# Shaping a nanobody against a DUF4325 protein

The starting design is a 115-residue nanobody that sits across helices and a terminal loop of its target, a DUF4325 domain-containing protein from Clostridium bornimense. All structures and outcomes here are model predictions, untested by experiment.

Target sequence: MVKLIVKNITGGNTSQDEATLLKQIIYENLEEYIELDFLGMDKIPSTFFFTLFSDLIYNKGRNFIIDKIKITNLKNPDAYNRMINGTNF

Starting nanobody: EVQLVESGGGLVQAGESLRLSCAASGSIFFILSMGWYRQPPGKQREGVAAINFDGETKYAESVKGRFAISKANAKNTVYLQMNSLRPEDTAVYYCKVETIDGDYWGQGTQVTVSS

Backbone model:
Amino acid sequence: MVKLIVKNITGGNTSQDEATLLKQIIYENLEEYIELDFLGMDKIPSTFFFTLFSDLIYNKGRNFIIDKIKITNLKNPDAYNRMINGTNF
Amino acid sequence: EVQLVESGGGLVQAGESLRLSCAASGSIFFILSMGWYRQPPGKQREGVAAINFDGETKYAESVKGRFAISKANAKNTVYLQMNSLRPEDTAVYYCKVETIDGDYWGQGTQVTVSS
């Protein structure tokens, strides 16, 4: 398992440039299980998650991400869950 | 804000088909899914079909094999092909669009299936 401490990678910034950087690091480690640790960060904008995961969802599916990527210490899990779970009746 | 325009409802006989469409316009930021819900007379609104931005589809068990959802990404439009209609499909059908910023509902279009 590869643990990525998001604050250390982004410097606490949630801009689109930092989301793109984190996306690239995730792509480079997809052969491993990944933990994304949001310790020390405030609420994460929904656009940050969309930049991080939209292409991966499109190319590999939601179940791939759910199985590969563990989210920890996220203050606003609903923003992530809304995107990753898709529509359920 | 997002505006939804639904069309294609009407009165048909059992066994016939209808096609609903719903076009989304306005401040469209990152559509996550588009779908259809229905409210039968005297009942609660229930999900019918949805298509996620990645193309994954979901259907209510009662409509599987009869209804087909599709989308035209260039037009931000979702379609519901309703085949082999039954009287129990009678309902107001609502388009729903989920975006990263919130959910939006259409005004509803009446579908009435007579025996």
């Amino acid at each position: 398992m590869v643990k990525l401490i998001v604050k250390n990678i982004t410097g606490g910034n949630t801009s689109q440039d930092e989301a793109t950087l984190l996306k690239q690091i995730i792509y480079e480690n997809l052969e491993e299980y990944i933990e994304l640790d949001f310790l020390g960060m405030d609420k994460i904008p929904s656009t940050f998650f969309f930049t991080l995961f939209s292409d991966l969802i499109y190319n590999k599916g939601r179940n791939f991400i759910i199985d590969k990527i563990k989210i920890t210490n996220l203050k606003n899990p609903d923003a992530y869950n809304r995107m990753i779970n898709g529509t359920n009746f | 804000e997002v505006q939804l325009v639904e069309s294609g409802g009407g009165l048909v006989q059992a066994g016939e088909s209808l096609r609903l469409s719903c076009a989304a316009s306005g401040s469209i930021f990152f559509i996550l899914s588009m779908g259809w819900y229905r409210q039968p007379p005297g009942k609660q609104r229930e999900g019918v079909a949805a298509i996620n931005f990645d193309g994954e589809t979901k259907y209510a068990e009662s409509v599987k094999g009869r209804f087909a959802i599709s989308k035209a990404n260039a037009k931000n439009t979702v379609y519901l092909q309703m085949n082999s209609l039954r009287p129990e499909d009678t309902a107001v059908y609502y388009c729903k669009v989920e975006t990263i910023d919130g959910d939006y509902w259409g005004q509803g279009t009446q579908v009435t299936v007579s025996s």

Numbering is sequential along each chain, not an antibody scheme. Binder F30, L32 and I100 gather around target F50, while binder Y37, A50 and K58 meet target F89 in the loop. Binder D54 and E56 form salt bridges with target R62, as does binder D103 with target R82. Each trial changes the baseline, the best design so far.

## Trial 1

Q: In CDR1, binder L32 rests against target F50, R82 and M83, and binder S33 hydrogen-bonds to target T87. Does L32→M/S33→D raise, lower or preserve predicted binding?

A: It lowers it. Methionine keeps only target M83. Aspartate bonds to target T87 and pairs with R62, but binder D54 and E56 lose their bridges to that arginine, suggesting competition for it.

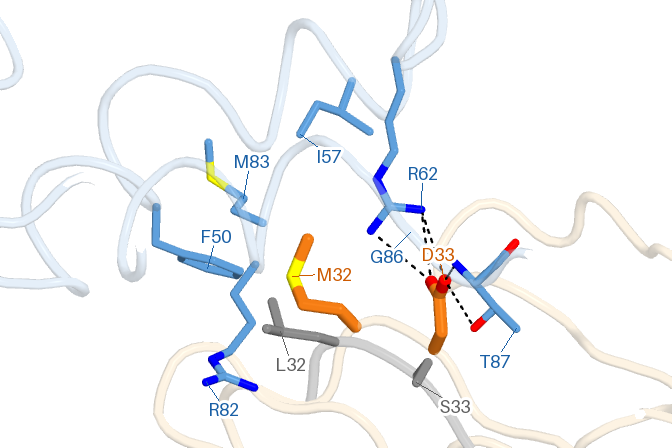
L32→M/S33→D near target F50, R62, M83 and T87, with old side chains gray, new ones orange and target residues blue. These views use one predicted model apiece and draw its polar contacts as dashes; the description keeps to bonds found in a majority of the models.

## Trial 2

Q: Binder L32 touches target F50, R82 and M83, while F53 in CDR2 lies against target S54 and I57. Does L32→P/F53→Y give better affinity than the baseline?

A: No, predicted affinity is far poorer, and the nanobody cannot be placed reliably. Proline may distort CDR1, or tyrosine's hydroxyl may fit badly.

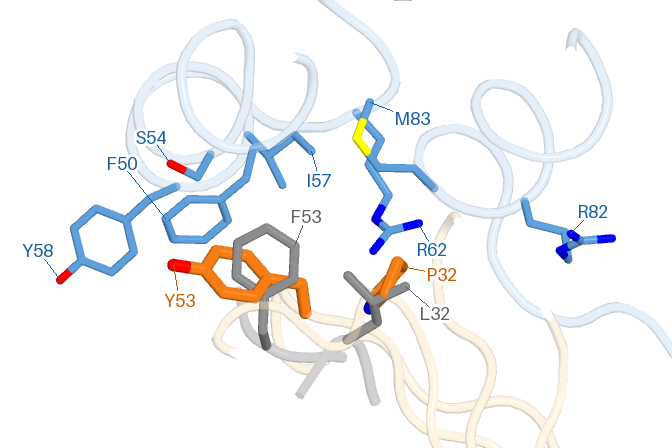
L32→P/F53→Y near target F50, S54, I57 and M83.

## Trial 3

Q: In CDR3, E98 hydrogen-bonds to target T87, and binder I100 touches target S46, T47 and F50. I'm curious: does E98→D/I100→L leave the target bound more firmly?

A: No, about as firmly in the model. The shorter aspartate only grazes target T87, and leucine keeps just F50. Binder F29 replaces F30 against target T47. The contacts don't explain why the losses cost so little.

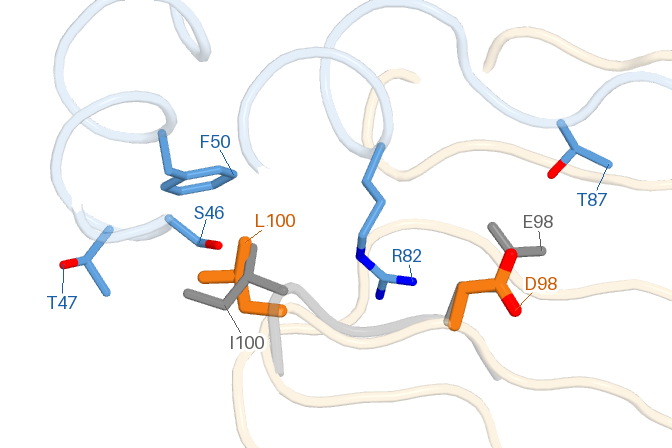
E98→D/I100→L near target S46, T47, F50 and T87.

## Trial 4

Q: How would you describe the impact of S33→L, which removes the binder hydroxyl that bonds to target T87?

A: Negative, by prediction, with no dependable bound arrangement. Leucine is probably too bulky or too greasy for this polar spot.

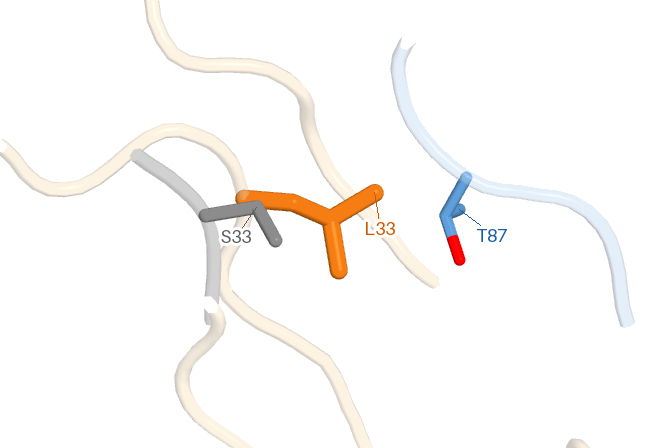
S33→L beside target T87.

## Trial 5

Q: Binder K58 in CDR2 hydrogen-bonds to target T87's backbone and N88 and lies against F89, while binder G102 bonds through its backbone to target R82. Does K58→Y/G102→D improve complementarity?

A: No, predicted binding is essentially unchanged. Tyrosine lies along target T87, N88 and F89, perhaps trading hydrogen bonds for packing. Aspartate keeps glycine's backbone bond.

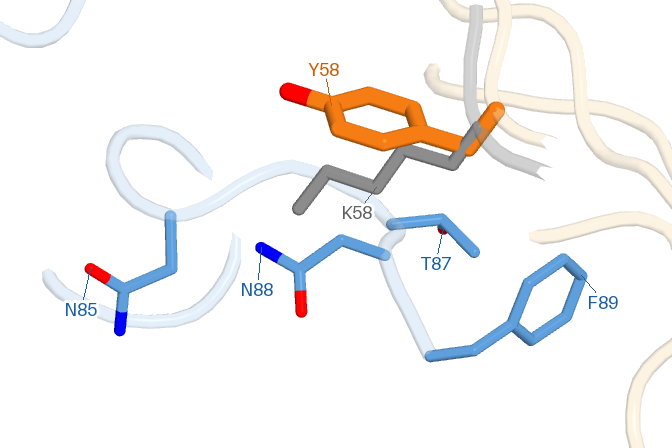
K58→Y beside target T87, N88 and F89.

## Trial 6

Q: Binder S33 bonds to target T87, and binder F53 covers target S54 and I57. Could you tell me whether S33→N/F53→L loses or gains affinity?

A: Neither, as predicted affinity holds about level. Asparagine skims target G86 and T87, leucine retains I57, and binder D54 picks up target G61. A smaller hydrophobic residue at 53 seems tolerable in this pairing.

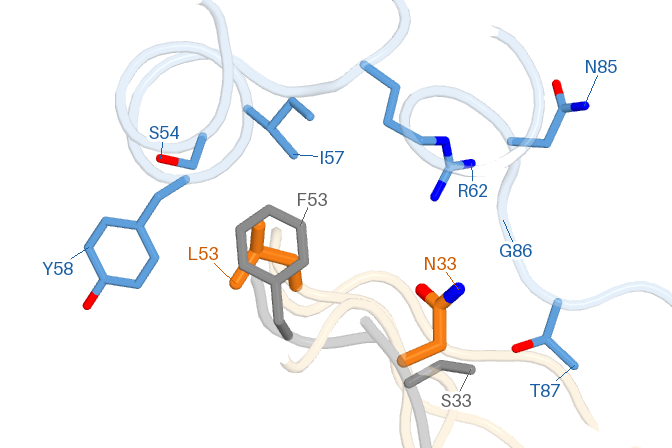
S33→N/F53→L near target S54, I57, G86 and T87.

## Trial 7

Q: Binder L32 sits among target F50, R82 and M83, while N52 in CDR2 touches target R62 and bonds to T87's backbone. Does L32→W/N52→V raise, lower or preserve predicted binding?

A: It lowers it sharply, and no trustworthy complex emerges. Tryptophan may overfill the leucine's space, and valine's side chain cannot hydrogen-bond. Either could be responsible.

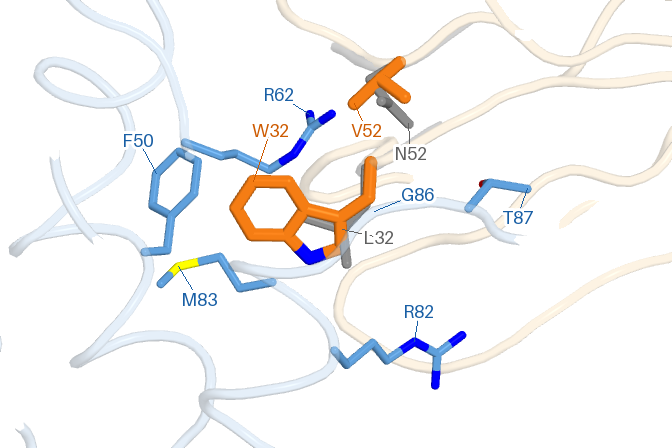
L32→W/N52→V near target F50, R62, M83 and T87.

## Trial 8

Q: Binder D54 in CDR2 leans on target I57 and Y58 and forms a salt bridge with R62. Does D54→I give better affinity?

A: No, predicted affinity is poorer, and the binder's placement becomes uncertain. Despite the hydrophobic neighbors, an acid probably suits this position beside an arginine better.

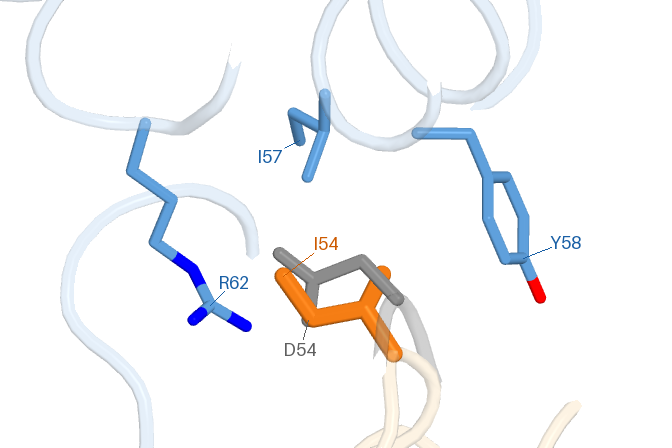
D54→I beside target I57, Y58 and R62.

## Trial 9

Q: Binder I100 contacts target S46, T47 and F50. Would you expect I100→V to hold the target more firmly?

A: No, the modelled hold is about the same. Valine gives up target T47 but keeps S46 and F50. As with leucine earlier, reaching F50 may be what matters.

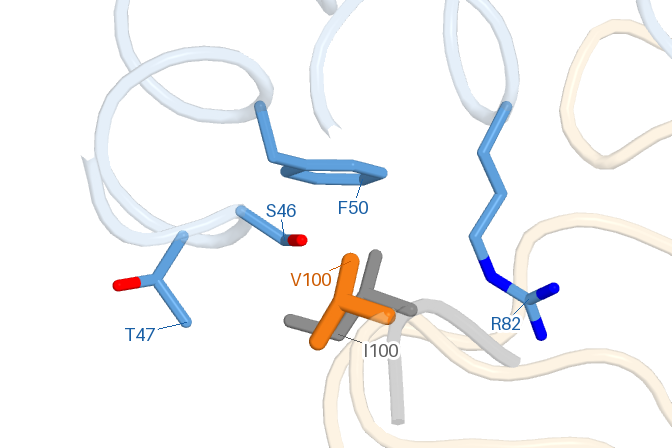
I100→V beside target S46, T47 and F50.

## Trial 10

Q: Binder G102 in CDR3 meets target R82 through a backbone hydrogen bond. What is the impact of G102→E?

A: Positive, by prediction, and this becomes the baseline. The bond persists, binder I100 adds a backbone bond to target R82, and binder D101 bonds to target S46. Glutamate may steady the loop and complement the arginine's charge. Aspartate brought no gain here, though it is shorter and came with K58→Y.

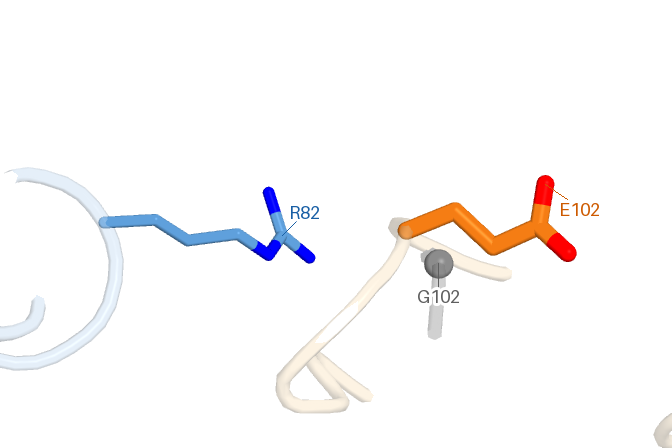
G102→E beside target R82.

## Trial 11

Q: Binder F29 in CDR1 has no lasting contact with the target. Does F29→P improve complementarity?

A: No, predicted binding worsens. Proline also stays clear, but binder F30, L32 and F53 lose target T47, R82 and S54 respectively, although binder F53 gains target Y58. Proline probably reshapes the loop and shifts its neighbors.

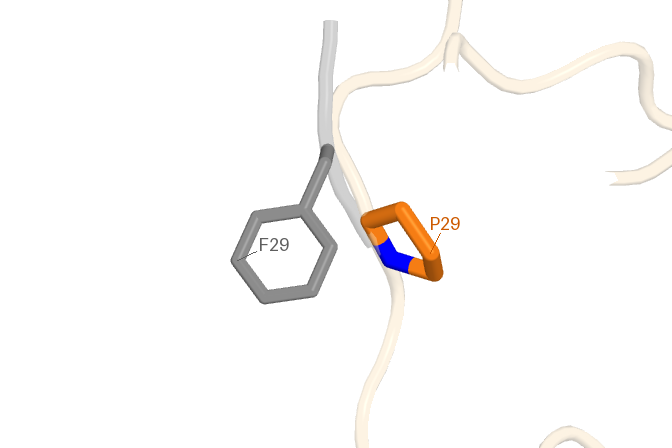
F29→P, with no target residue close enough to draw.

## Trial 12

Q: Binder F29 makes no steady contact, while its neighbor F30 rests on target T47 and F50. Does F29→P/F30→A lose or gain affinity?

A: It gains predicted affinity, and both changes join the baseline. Alanine still touches target F50. Binder I100's backbone bond moves from target R82 to S46, and binder D101 loses its bond to that serine. Since proline alone hurts, alanine makes the difference in its presence, perhaps by relieving crowding.

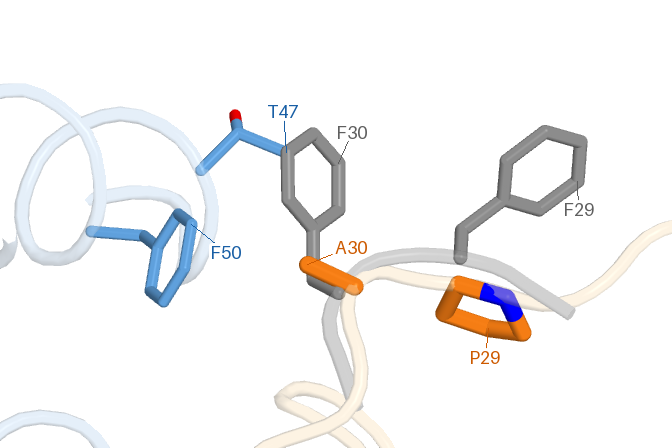
F29→P/F30→A near target T47 and F50.

## Trial 13

Q: Binder A50 in CDR2 nestles against target T87 and F89. Does A50→V raise, lower or preserve predicted binding?

A: It lowers it. Valine touches the same residues, so the contacts offer no explanation. The space may be too tight for a branched side chain.

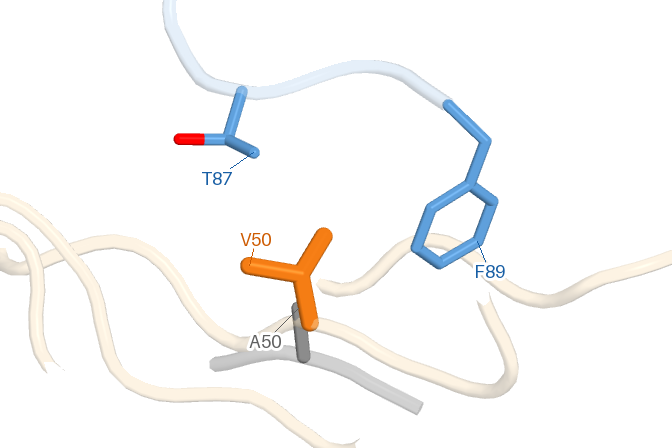
A50→V beside target T87 and F89.

## Trial 14

Q: In CDR3, T99 bonds through its backbone to target R82, and binder D101 brushes target S46 and R82. Does T99→L/D101→Y give better affinity?

A: No, far poorer affinity is predicted. Leucine keeps the backbone bond and tyrosine grazes target R82, but binder I100 loses its bond to target S46. Added bulk or lost negative charge may contribute, though the contacts hardly explain so large a drop.

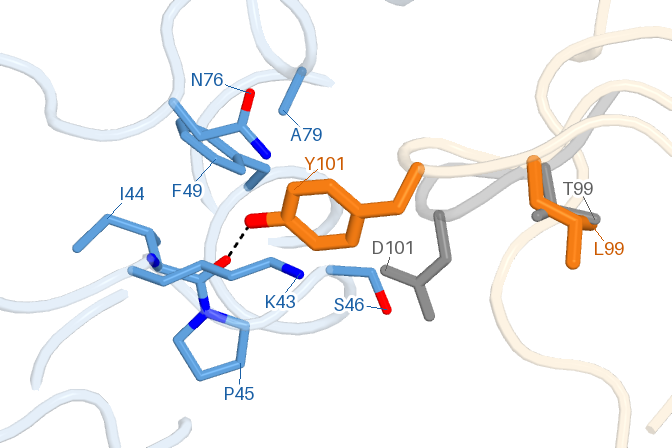
T99→L/D101→Y near target P45, S46, F49 and A79, with the old binder laid onto the new pose.

## Trial 15

Q: Binder S33 bonds to target T87, while binder N52 now only skims target R62 and T87. Does S33→T/N52→R leave the target bound more firmly?

A: Yes, more firmly in the model, and both changes carry forward. The new arginine lies against target R62 despite their like charges and bonds to the backbones of target M83 and N85. Those bonds may outweigh the losses: threonine merely brushes target T87, binder E98 stops bonding to it, and binder D54 loses its salt bridge. Neither change is tested alone.

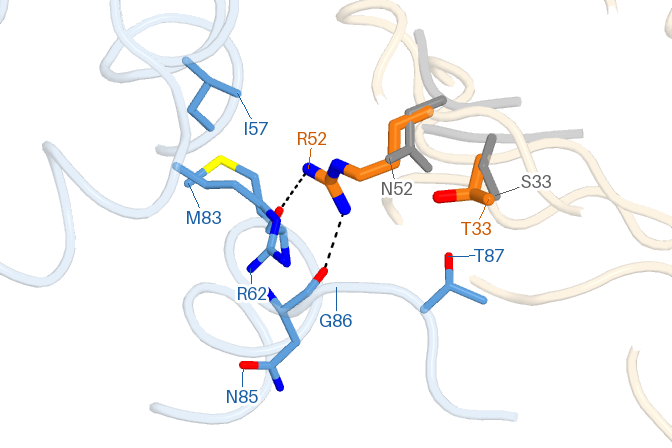
S33→T/N52→R near target R62, M83, N85 and T87.

## Trial 16

Q: Binder F53 now contacts target F50, S54 and I57, and binder D101 bonds to target S46. How would you describe the impact of F53→Y/D101→R?

A: Strongly negative, by prediction. Tyrosine bonds to target S54's backbone but leaves F50. Arginine loses the bond to target S46 and brings positive charge near R82. Lost packing and repulsion could both contribute.

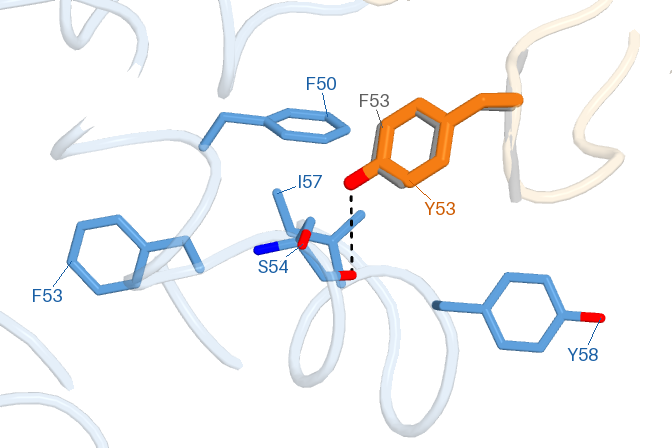
Binder F53→Y near target F50, S54, I57 and Y58.

## Trial 17

Q: Binder L32 touches target F50, R82 and M83, and D103 in CDR3 forms a salt bridge with target R82. Does L32→M/D103→Y improve complementarity?

A: No, predicted binding worsens greatly. Methionine keeps target F50 and M83, tyrosine finds no steady partner, and binder D101 and E102 lose their hydrogen bonds. A loosened grip on target R82 is the likely cause.

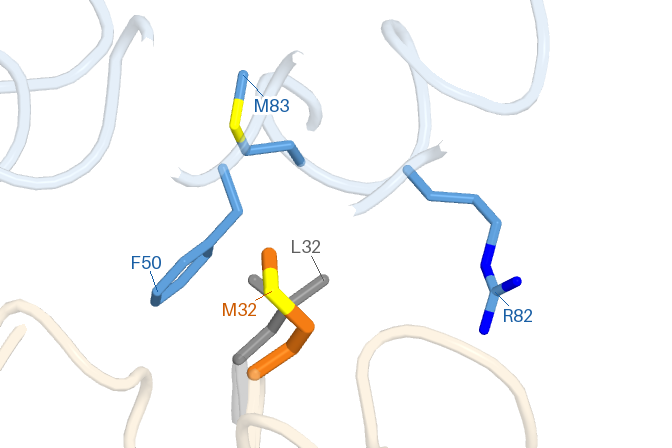
L32→M beside target F50, R82 and M83.

## Trial 18

Q: Binder F53 covers target F50, S54 and I57, while binder K58 bonds to target T87's backbone and lies along T87 and F89. Does F53→T/K58→E lose or gain affinity?

A: It loses a great deal of predicted affinity. Threonine makes no lasting contact, glutamate retains only target F89, and binder R52 loses its bond to target M83. The changes probably weaken the hold on helix and loop together.

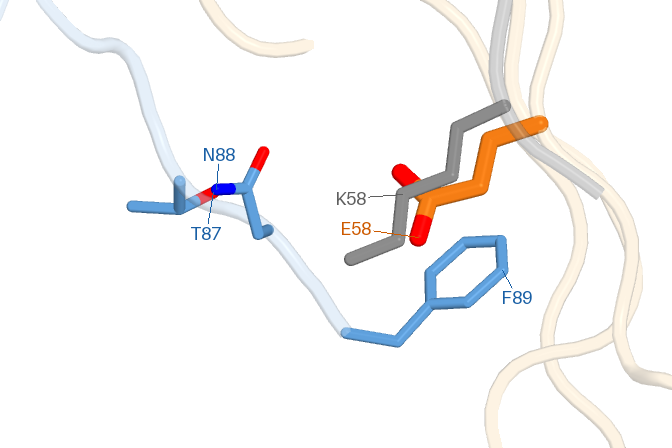
K58→E beside target T87, N88 and F89.

## What the target wants

The best design comes from trial 15 and carries F29→P/F30→A/S33→T/N52→R/G102→E. It is predicted to bind far better than the starting nanobody.

Final sequence: EVQLVESGGGLVQAGESLRLSCAASGSIPAILTMGWYRQPPGKQREGVAAIRFDGETKYAESVKGRFAISKANAKNTVYLQMNSLRPEDTAVYYCKVETIDEDYWGQGTQVTVSS

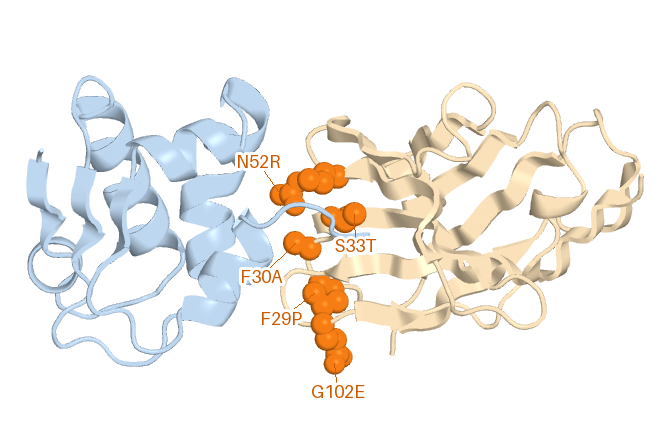
The final complex, with the target pale blue, the binder pale orange and side chains that differ from the start as orange spheres.

The predictions favor hydrophobic cover for target F50 and its neighbors: leucine at binder position 32, phenylalanine at 53 (leucine appears tolerable), and isoleucine, valine or leucine at 100. Proline at 29 helps only alongside alanine at 30.

Around target R82, they favor an acidic CDR3, with binder D101, E102 and D103 and a run of backbone hydrogen bonds. Near target R62, they favor keeping binder D54 and E56. Along the target's terminal loop, the preferred binder has aromatic Y37, small A50 and long K58, plus R52 reaching the target backbone, paired with a small, neutral polar residue at 33.

Changes to avoid on the binder are leucine at 33, valine at 50 and isoleucine at 54. With less certainty, because they come in pairs, the predictions also disfavor replacing L32, putting tyrosine or threonine at 53, reversing the charge at 58, and removing the acids at 101 or 103.